# Shaping a nanobody against a DUF721 domain

The starting design is a 117-residue nanobody with no clearly defined position on its target, a DUF721 domain-containing protein from Cytophagales. Nothing here has been assayed: every structure and every effect on binding is a model's prediction.

Target: MAGYNKKGSKRNAGISTLKDSIQEMFKEFKLDAKYKETELIKSWPELMGPMIAKRTTKVFIKDKKMFVKLNSAPLKRELSMSRSKILALFHQKFGEILIEDIVFL

Starting nanobody: QVQLAESGGGLVQPGGSLRLSCSASGGTDFIAAMGWYRQAPGKQRELVASIFLLVSRLTNYADSVKGRFTISRDNVEKRVYLEMNNLKPEDTAVYYCNAQRLGVNYWGQGTQVTVSS

Co-folded model of the target and the binder:
Amino acid sequence: MAGYNKKGSKRNAGISTLKDSIQEMFKEFKLDAKYKETELIKSWPELMGPMIAKRTTKVFIKDKKMFVKLNSAPLKRELSMSRSKILALFHQKFGEILIEDIVFL
Amino acid sequence: QVQLAESGGGLVQPGGSLRLSCSASGGTDFIAAMGWYRQAPGKQRELVASIFLLVSRLTNYADSVKGRFTISRDNVEKRVYLEMNNLKPEDTAVYYCNAQRLGVNYWGQGTQVTVSS
């Protein structure tokens, strides 16, 4: 019975398995990040209510900041003055710090 | 969990006034808004007035009550009021207090308002 080079084969299989595991980890990380970003954007109208949602034209996440575009300068001023309270709503909702600031455009 | 208690409903003649009160208790620190809805027999529950508790200047009213109803808040307690003036028979309904906390709506049991001669 011929011996087989398990060490060489295992080493090649090990390198391929490690590469596959790293790729799967990155895919899972990207899916988790996208899911959290989607949930953050969806939560803006839910947490702030229809009055503010009606005047919100765009919400997006960049560099752990939530950017919110409003079509009302008075509302933008009012919400900017309450930024820390609004940020606390998101912190409480998600139980972790997913955004560190909210910027009104 | 938020609990809401309404008071101030009753029977009043057309042109009269009533003041509704709603107090919130339990877990109230993150209530973003409170308001009043009403439901007449055979109709859907509709918004009457709401107030944003994080910013005290933001209010919203149904068109049918603008100029007649005023929503306000207590600065110290999680309590809101609905001052209803110049009441009309079409204002007859069960009035429900609503609070929105962390995306969840909470409702009171309702208080009857009847406007009749």

Residues are numbered sequentially along each chain, without an antibody numbering scheme. Every mutation is in the nanobody, and each variant is compared with the parent sequence, the best design up to that point.

## p.Leu102Asp

How would you characterise the effect of p.Leu102Asp, in CDR3? Predicted binding suffers. A hydrophobic side chain becomes a short acidic one, but neither version docks reliably, so no contact explains the drop.

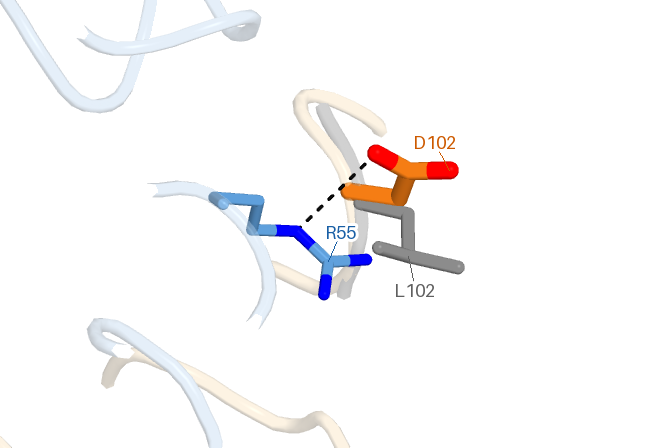
p.Leu102Asp with target Arg55, the old binder laid onto the new pose; in close-ups the old side chain is gray, the new one orange and target residues blue. Here and below, any dashes link polar atoms that lie close in one sampled model; the description keeps to bonds found in a majority of the models.

## p.Gly103Glu

In what direction, if any, does p.Gly103Glu move binding? Downward, by prediction. Replacing this CDR3 glycine adds charge and restricts the backbone, but the placement remains uncertain and so does the cause.

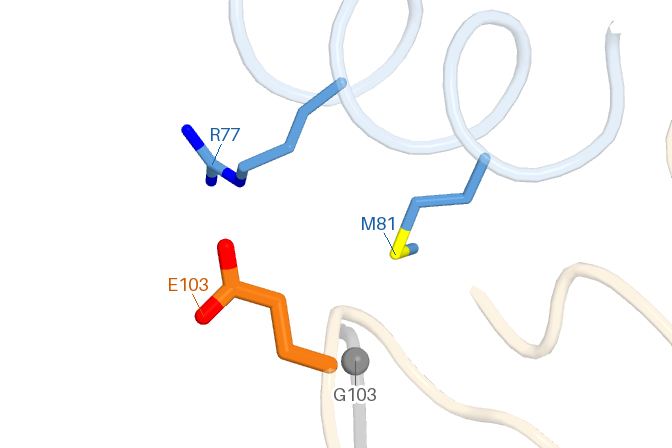
p.Gly103Glu with target Arg77 and Met81, the old binder laid onto the new pose.

## p.Leu54Ile

What happens to affinity when p.Leu54Ile enters CDR2? Predicted affinity rises, and the nanobody now takes a definite position. Ile54 packs against target Leu89, and its backbone hydrogen-bonds to target Ser82. Isoleucine branches closer to the backbone than leucine, which may help shape the loop. This variant becomes the parent sequence.

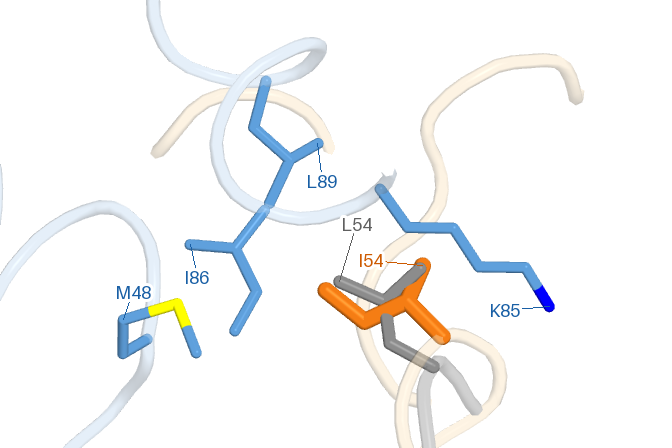
p.Leu54Ile with target Met48, Lys85, Ile86 and Leu89.

## p.Val55Leu and p.Ser56His

What is the effect of p.Val55Leu with p.Ser56His, both in CDR2? Modelled binding is essentially unaltered. Val55 lies against target Glu78 and Leu79, whereas Leu55 keeps only Leu79. Ser56 hydrogen-bonds to Glu78, and His56 does so through its backbone. Similar contacts may explain the similar result, and neither mutation is kept.

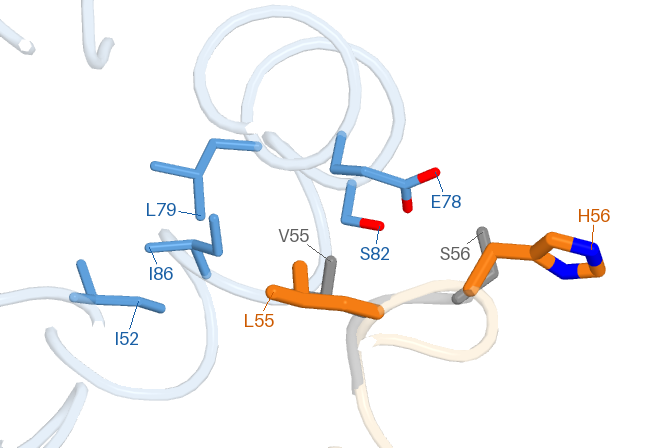
p.Val55Leu and p.Ser56His with target Ile52, Glu78, Leu79, Ser82 and Ile86.

## p.Ala33Val

Which way does p.Ala33Val, in CDR1, move binding? The prediction moves downward. Ala33 has no consistent contact, and Val33 only grazes target Met48. The added bulk finds little to pack against in this arrangement, though that alone does not explain a loss.

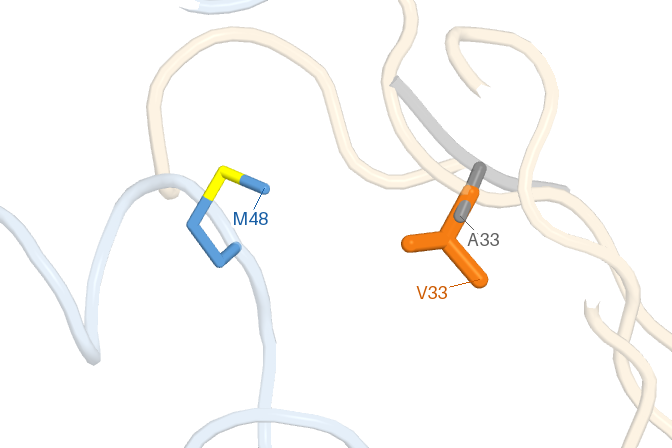
p.Ala33Val with target Met48.

## p.Ile54Val

What happens to affinity with p.Ile54Val in CDR2? Computed affinity falls. Val54 retains the backbone bond to target Ser82 and the contact with Leu89, and adds Lys85. Elsewhere, nanobody Gln100 loses its hydrogen bond to the backbone of target Glu46. Perhaps the shorter side chain shifts how the nanobody sits; branching near the backbone is evidently not enough.

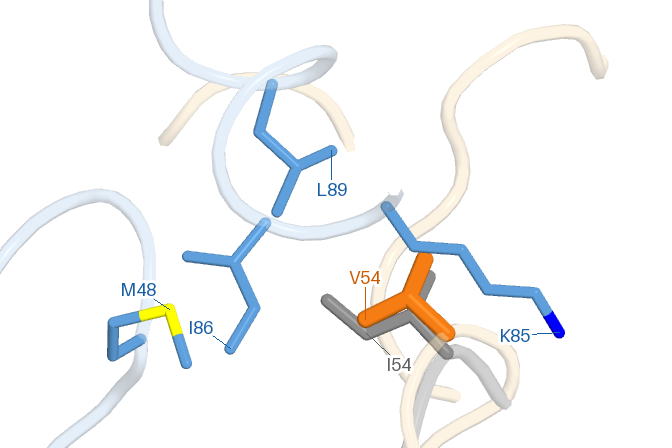
p.Ile54Val with target Met48, Lys85, Ile86 and Leu89.

## p.Leu58Ala

How does p.Leu58Ala, in CDR2, affect binding? Predicted binding suffers badly. Leu58 rests on target Ile52 and Leu75, and with alanine the complex has no dependable arrangement. A methyl group probably cannot cover this hydrophobic patch, suggesting that Leu58 is an anchor.

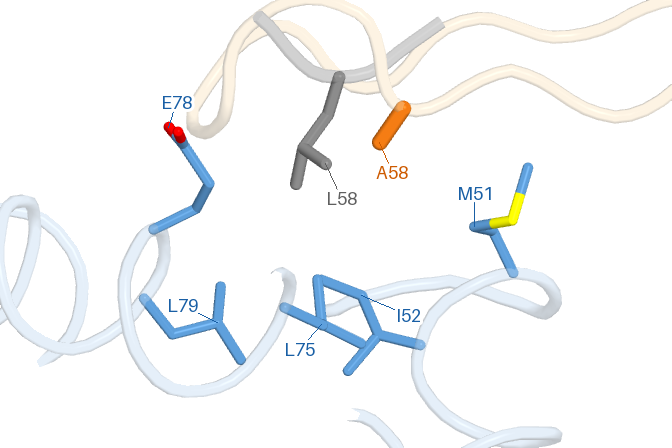
p.Leu58Ala with target Met51, Ile52, Leu75, Glu78 and Leu79.

## p.Phe52Asp and p.Ser56Gly

In what direction do p.Phe52Asp and p.Ser56Gly, both in CDR2, move binding? Sharply upward, in the model. Phe52 packs against target Met51 and Ile52, which Asp52 only brushes, and Gly56 gives up serine's hydrogen bond to target Glu78.

The gains lie elsewhere. Nanobody Ala32 meets target Met48, the backbone of nanobody Leu53 bonds to target Lys85, and nanobody Ile54 moves onto target Ile52. Ile54 leaves Ser82 and Leu89, and nanobody Gln100 lets go of target Glu46. Removing a bulky ring and adding a flexible glycine may let the loop settle differently, but their contributions cannot be separated. Both enter the parent sequence.

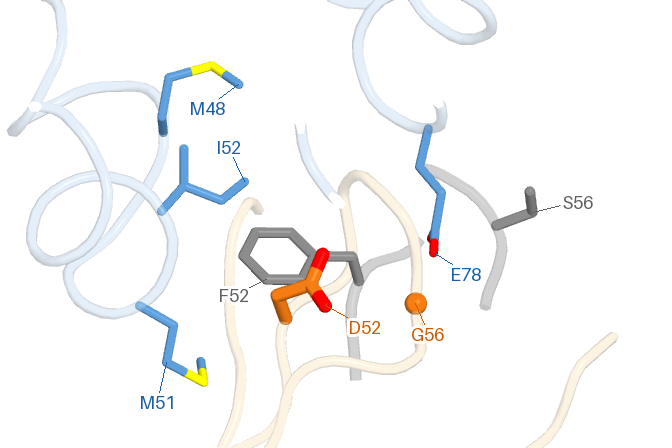
p.Phe52Asp and p.Ser56Gly with target Met48, Met51, Ile52 and Glu78.

## p.Val104Thr

What happens to affinity when p.Val104Thr enters CDR3? Predicted affinity holds roughly steady. Neither side chain makes lasting contact with the target, so exchanging a methyl for a hydroxyl plausibly matters little. The parent sequence keeps valine.

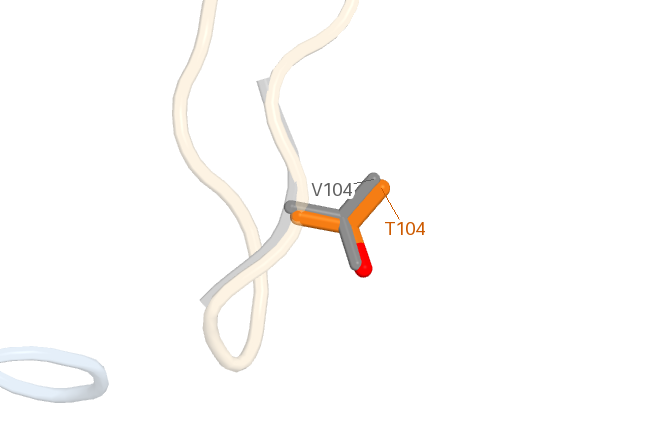
p.Val104Thr, with no target residue close enough to be drawn.

## p.Arg57Met and p.Leu58Asn

How would you characterise p.Arg57Met with p.Leu58Asn, in CDR2? Modelled binding suffers severely. In the parent sequence, Arg57 forms a salt bridge with target Glu78, while Leu58 lies against target Met51, Arg55 and Leu75. The variant has no reliable placement. Methionine removes the positive charge and asparagine brings a polar amide to a largely hydrophobic patch, so either could be responsible.

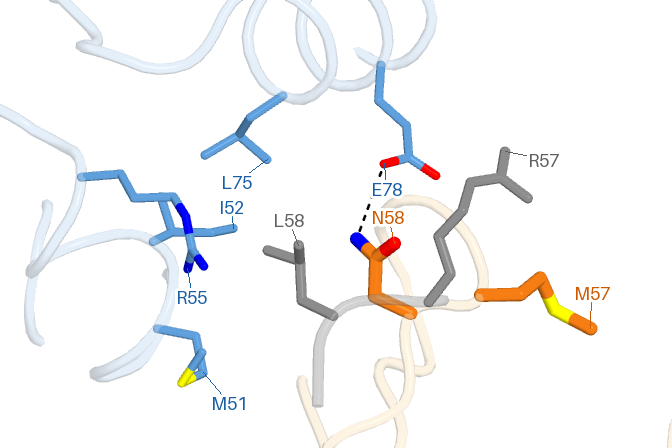
p.Leu58Asn and p.Arg57Met with target Met51, Ile52, Arg55, Leu75 and Glu78.

## p.Ala33Val alongside Asp52 and Gly56

Where does p.Ala33Val move binding in the present parent sequence? Upward, by prediction. Ala33 now makes a glancing contact with target Met51, and valine turns that into proper packing. The mutation that hurt earlier helps here, probably because the rearranged interface puts a hydrophobic partner within reach of this CDR1 position. Val33 is carried forward.

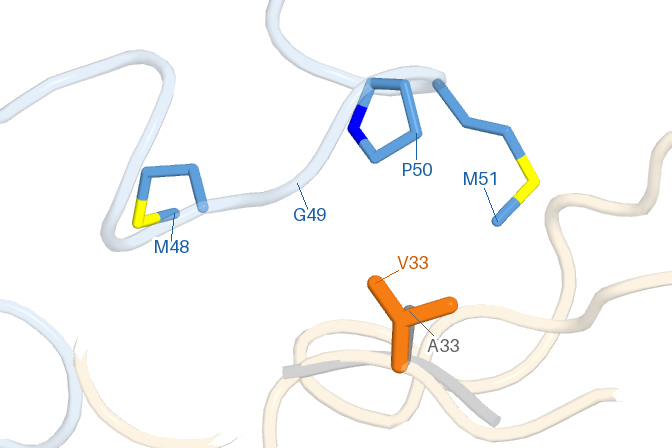
p.Ala33Val with target Met48, Gly49, Pro50 and Met51.

## p.Leu58Arg

What happens to affinity with p.Leu58Arg in CDR2? Predicted affinity falls steeply. Leucine's packing on target Met51 and Leu75 gives way to an uncertain placement. A charged group probably suits that nonpolar surface poorly, and nearby target Arg55 may repel it.

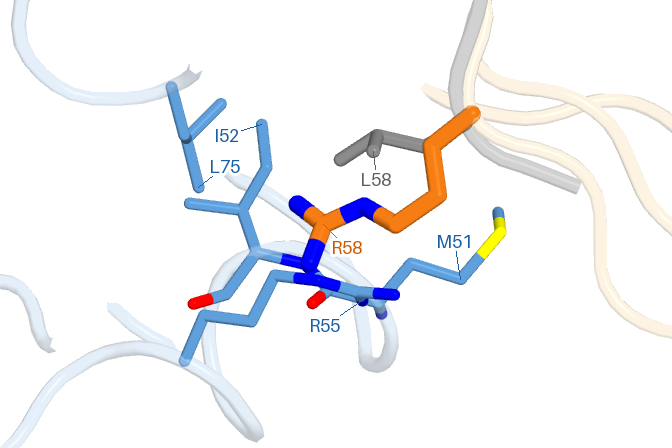
p.Leu58Arg with target Met51, Ile52, Arg55 and Leu75, the variant laid onto the earlier design's pose.

## p.Ala32Ser and p.Leu58Phe

What is the effect of p.Ala32Ser in CDR1 with p.Leu58Phe in CDR2? Computed binding suffers. Ala32 lightly touches target Leu47 and Met48, while Ser32 hydrogen-bonds to the Leu47 backbone. Phe58 retains target Met51 and Leu75 and adds Arg55. The contacts do not account for the decline, and neither mutation can be singled out. The complex does stay defined, consistent with position 58 needing hydrophobic bulk.

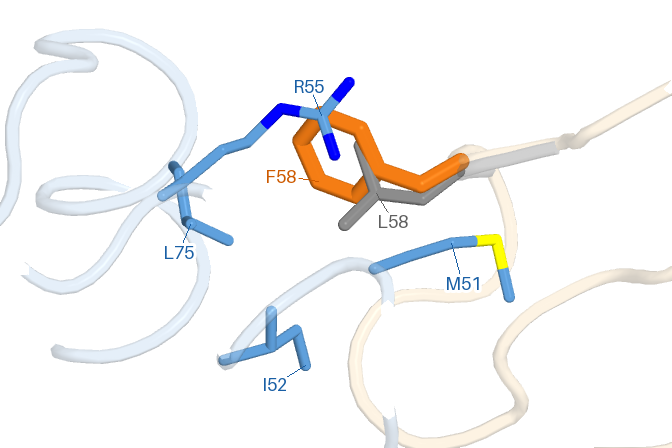
p.Leu58Phe with target Met51, Ile52, Arg55 and Leu75.

## p.Ser50Trp and p.Ile54Tyr

Which way do p.Ser50Trp and p.Ile54Tyr, in CDR2, move binding? Far downward, in the model. Ser50 just reaches target Met51, whereas Trp50 packs against it and Pro50. Ile54 sits among target Met48, Ile52 and Ile86; Tyr54 keeps Met48, trades the others for Leu89 and hydrogen-bonds to the backbone of target Leu47.

Nanobody Phe30 shifts from target Ala88 to Leu47, and nanobody Val33 gains Pro50. Meanwhile, nanobody Leu53 loses its bond to Lys85, and framework Asn60 leaves Met51. One or both large rings may push the nanobody out of its close fit.

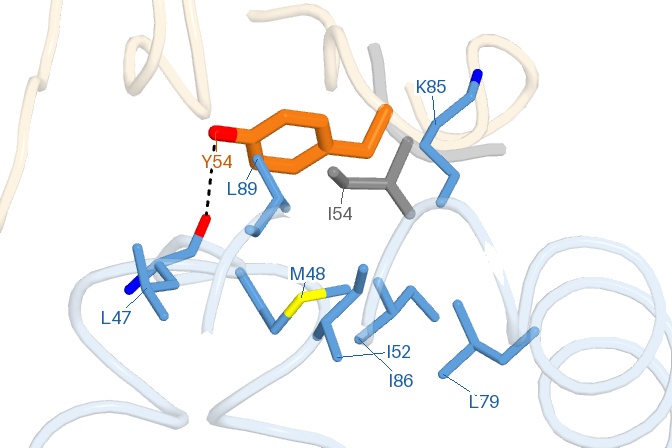
p.Ile54Tyr with target Leu47, Met48, Ile52, Leu79, Lys85, Ile86 and Leu89.

## p.Val33Phe

What happens to affinity when p.Val33Phe enters CDR1? Predicted affinity falls. Phe33 keeps valine's contact with target Met51 and extends over Gly49 and Pro50, while nanobody Leu102 gains target Leu89. Added contacts do not explain a loss, though the ring may be too large to sit comfortably here.

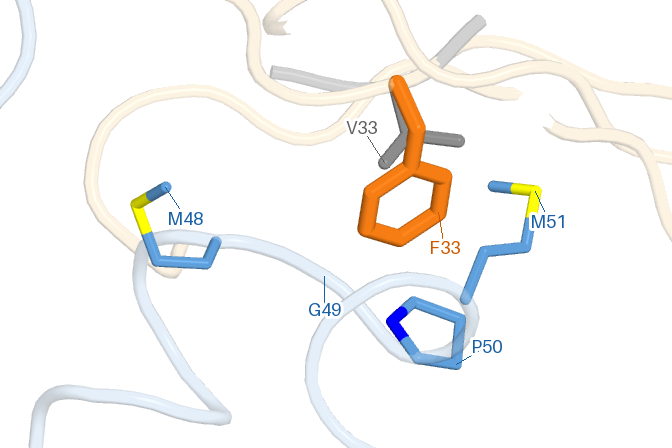
p.Val33Phe with target Met48, Gly49, Pro50 and Met51.

## p.Ala32Leu and p.Leu58His

How does p.Ala32Leu in CDR1 with p.Leu58His in CDR2 affect binding? Modelled binding suffers greatly, and the nanobody no longer docks reliably. Leu32 may crowd target Leu47 and Met48, which alanine only skims. The more polar His58 may replace leucine poorly against target Met51 and Leu75. Either or both could matter.

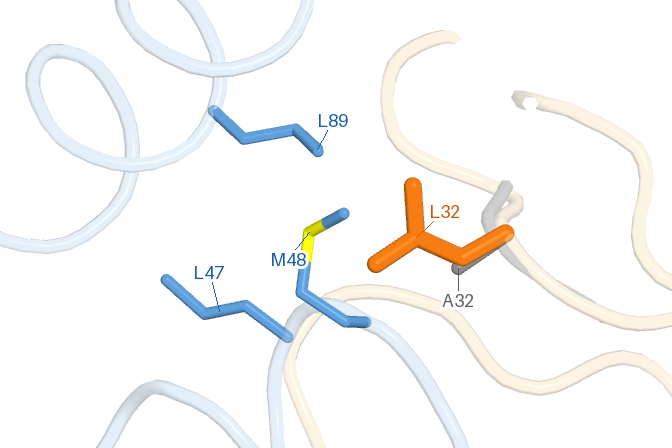
p.Ala32Leu with target Leu47, Met48 and Leu89, the variant laid onto the earlier design's pose.

## The final design

The best design combines p.Ala33Val, p.Phe52Asp, p.Leu54Ile and p.Ser56Gly. It is predicted to bind far better than the start, with a well-defined interface on a mostly helical surface of the target.

Final nanobody: QVQLAESGGGLVQPGGSLRLSCSASGGTDFIAVMGWYRQAPGKQRELVASIDLIVGRLTNYADSVKGRFTISRDNVEKRVYLEMNNLKPEDTAVYYCNAQRLGVNYWGQGTQVTVSS

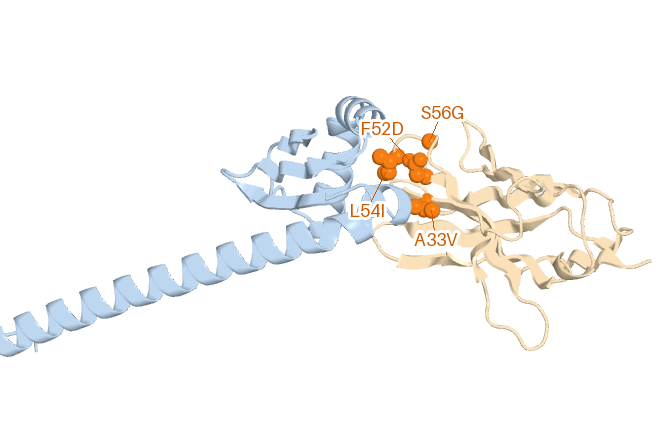
The final complex, with the target pale blue, the binder pale orange and side chains that differ from the start as orange spheres.

## What does this target want from a binder?

The predictions favor medium-sized aliphatic side chains at the centre of the interface. In CDR2, Ile54 packs against target Met48, Ile52 and Ile86, Val55 against Glu78 and Leu79, and Leu58 against Met51 and Leu75. Target Met51 also receives framework Asn60 and CDR1 Val33, whose benefit appears only after Asp52 and Gly56 arrive as a pair.

Polar contacts complement this packing: nanobody Arg57 supplies a positive charge for target Glu78, and the Leu53 backbone bonds to target Lys85. Two more hydrophobic side chains extend the interface. Nanobody Phe30 lies on target Ala88, Leu89 and Gln92, and Leu102 lies on target Leu47, Gln92 and Lys93, bonding to the last through its backbone.

The predictions argue against a tiny or charged residue at nanobody position 58, leucine or valine at 54, phenylalanine at 33, and acidic residues at 102 or 103, though those two were tried only in the starting design. Polar residues at 58 and large rings at 50 and 54 are also suspect, with evidence only from paired mutations. Overall, the predictions favor side chains that match the available space over those that simply touch more of the target.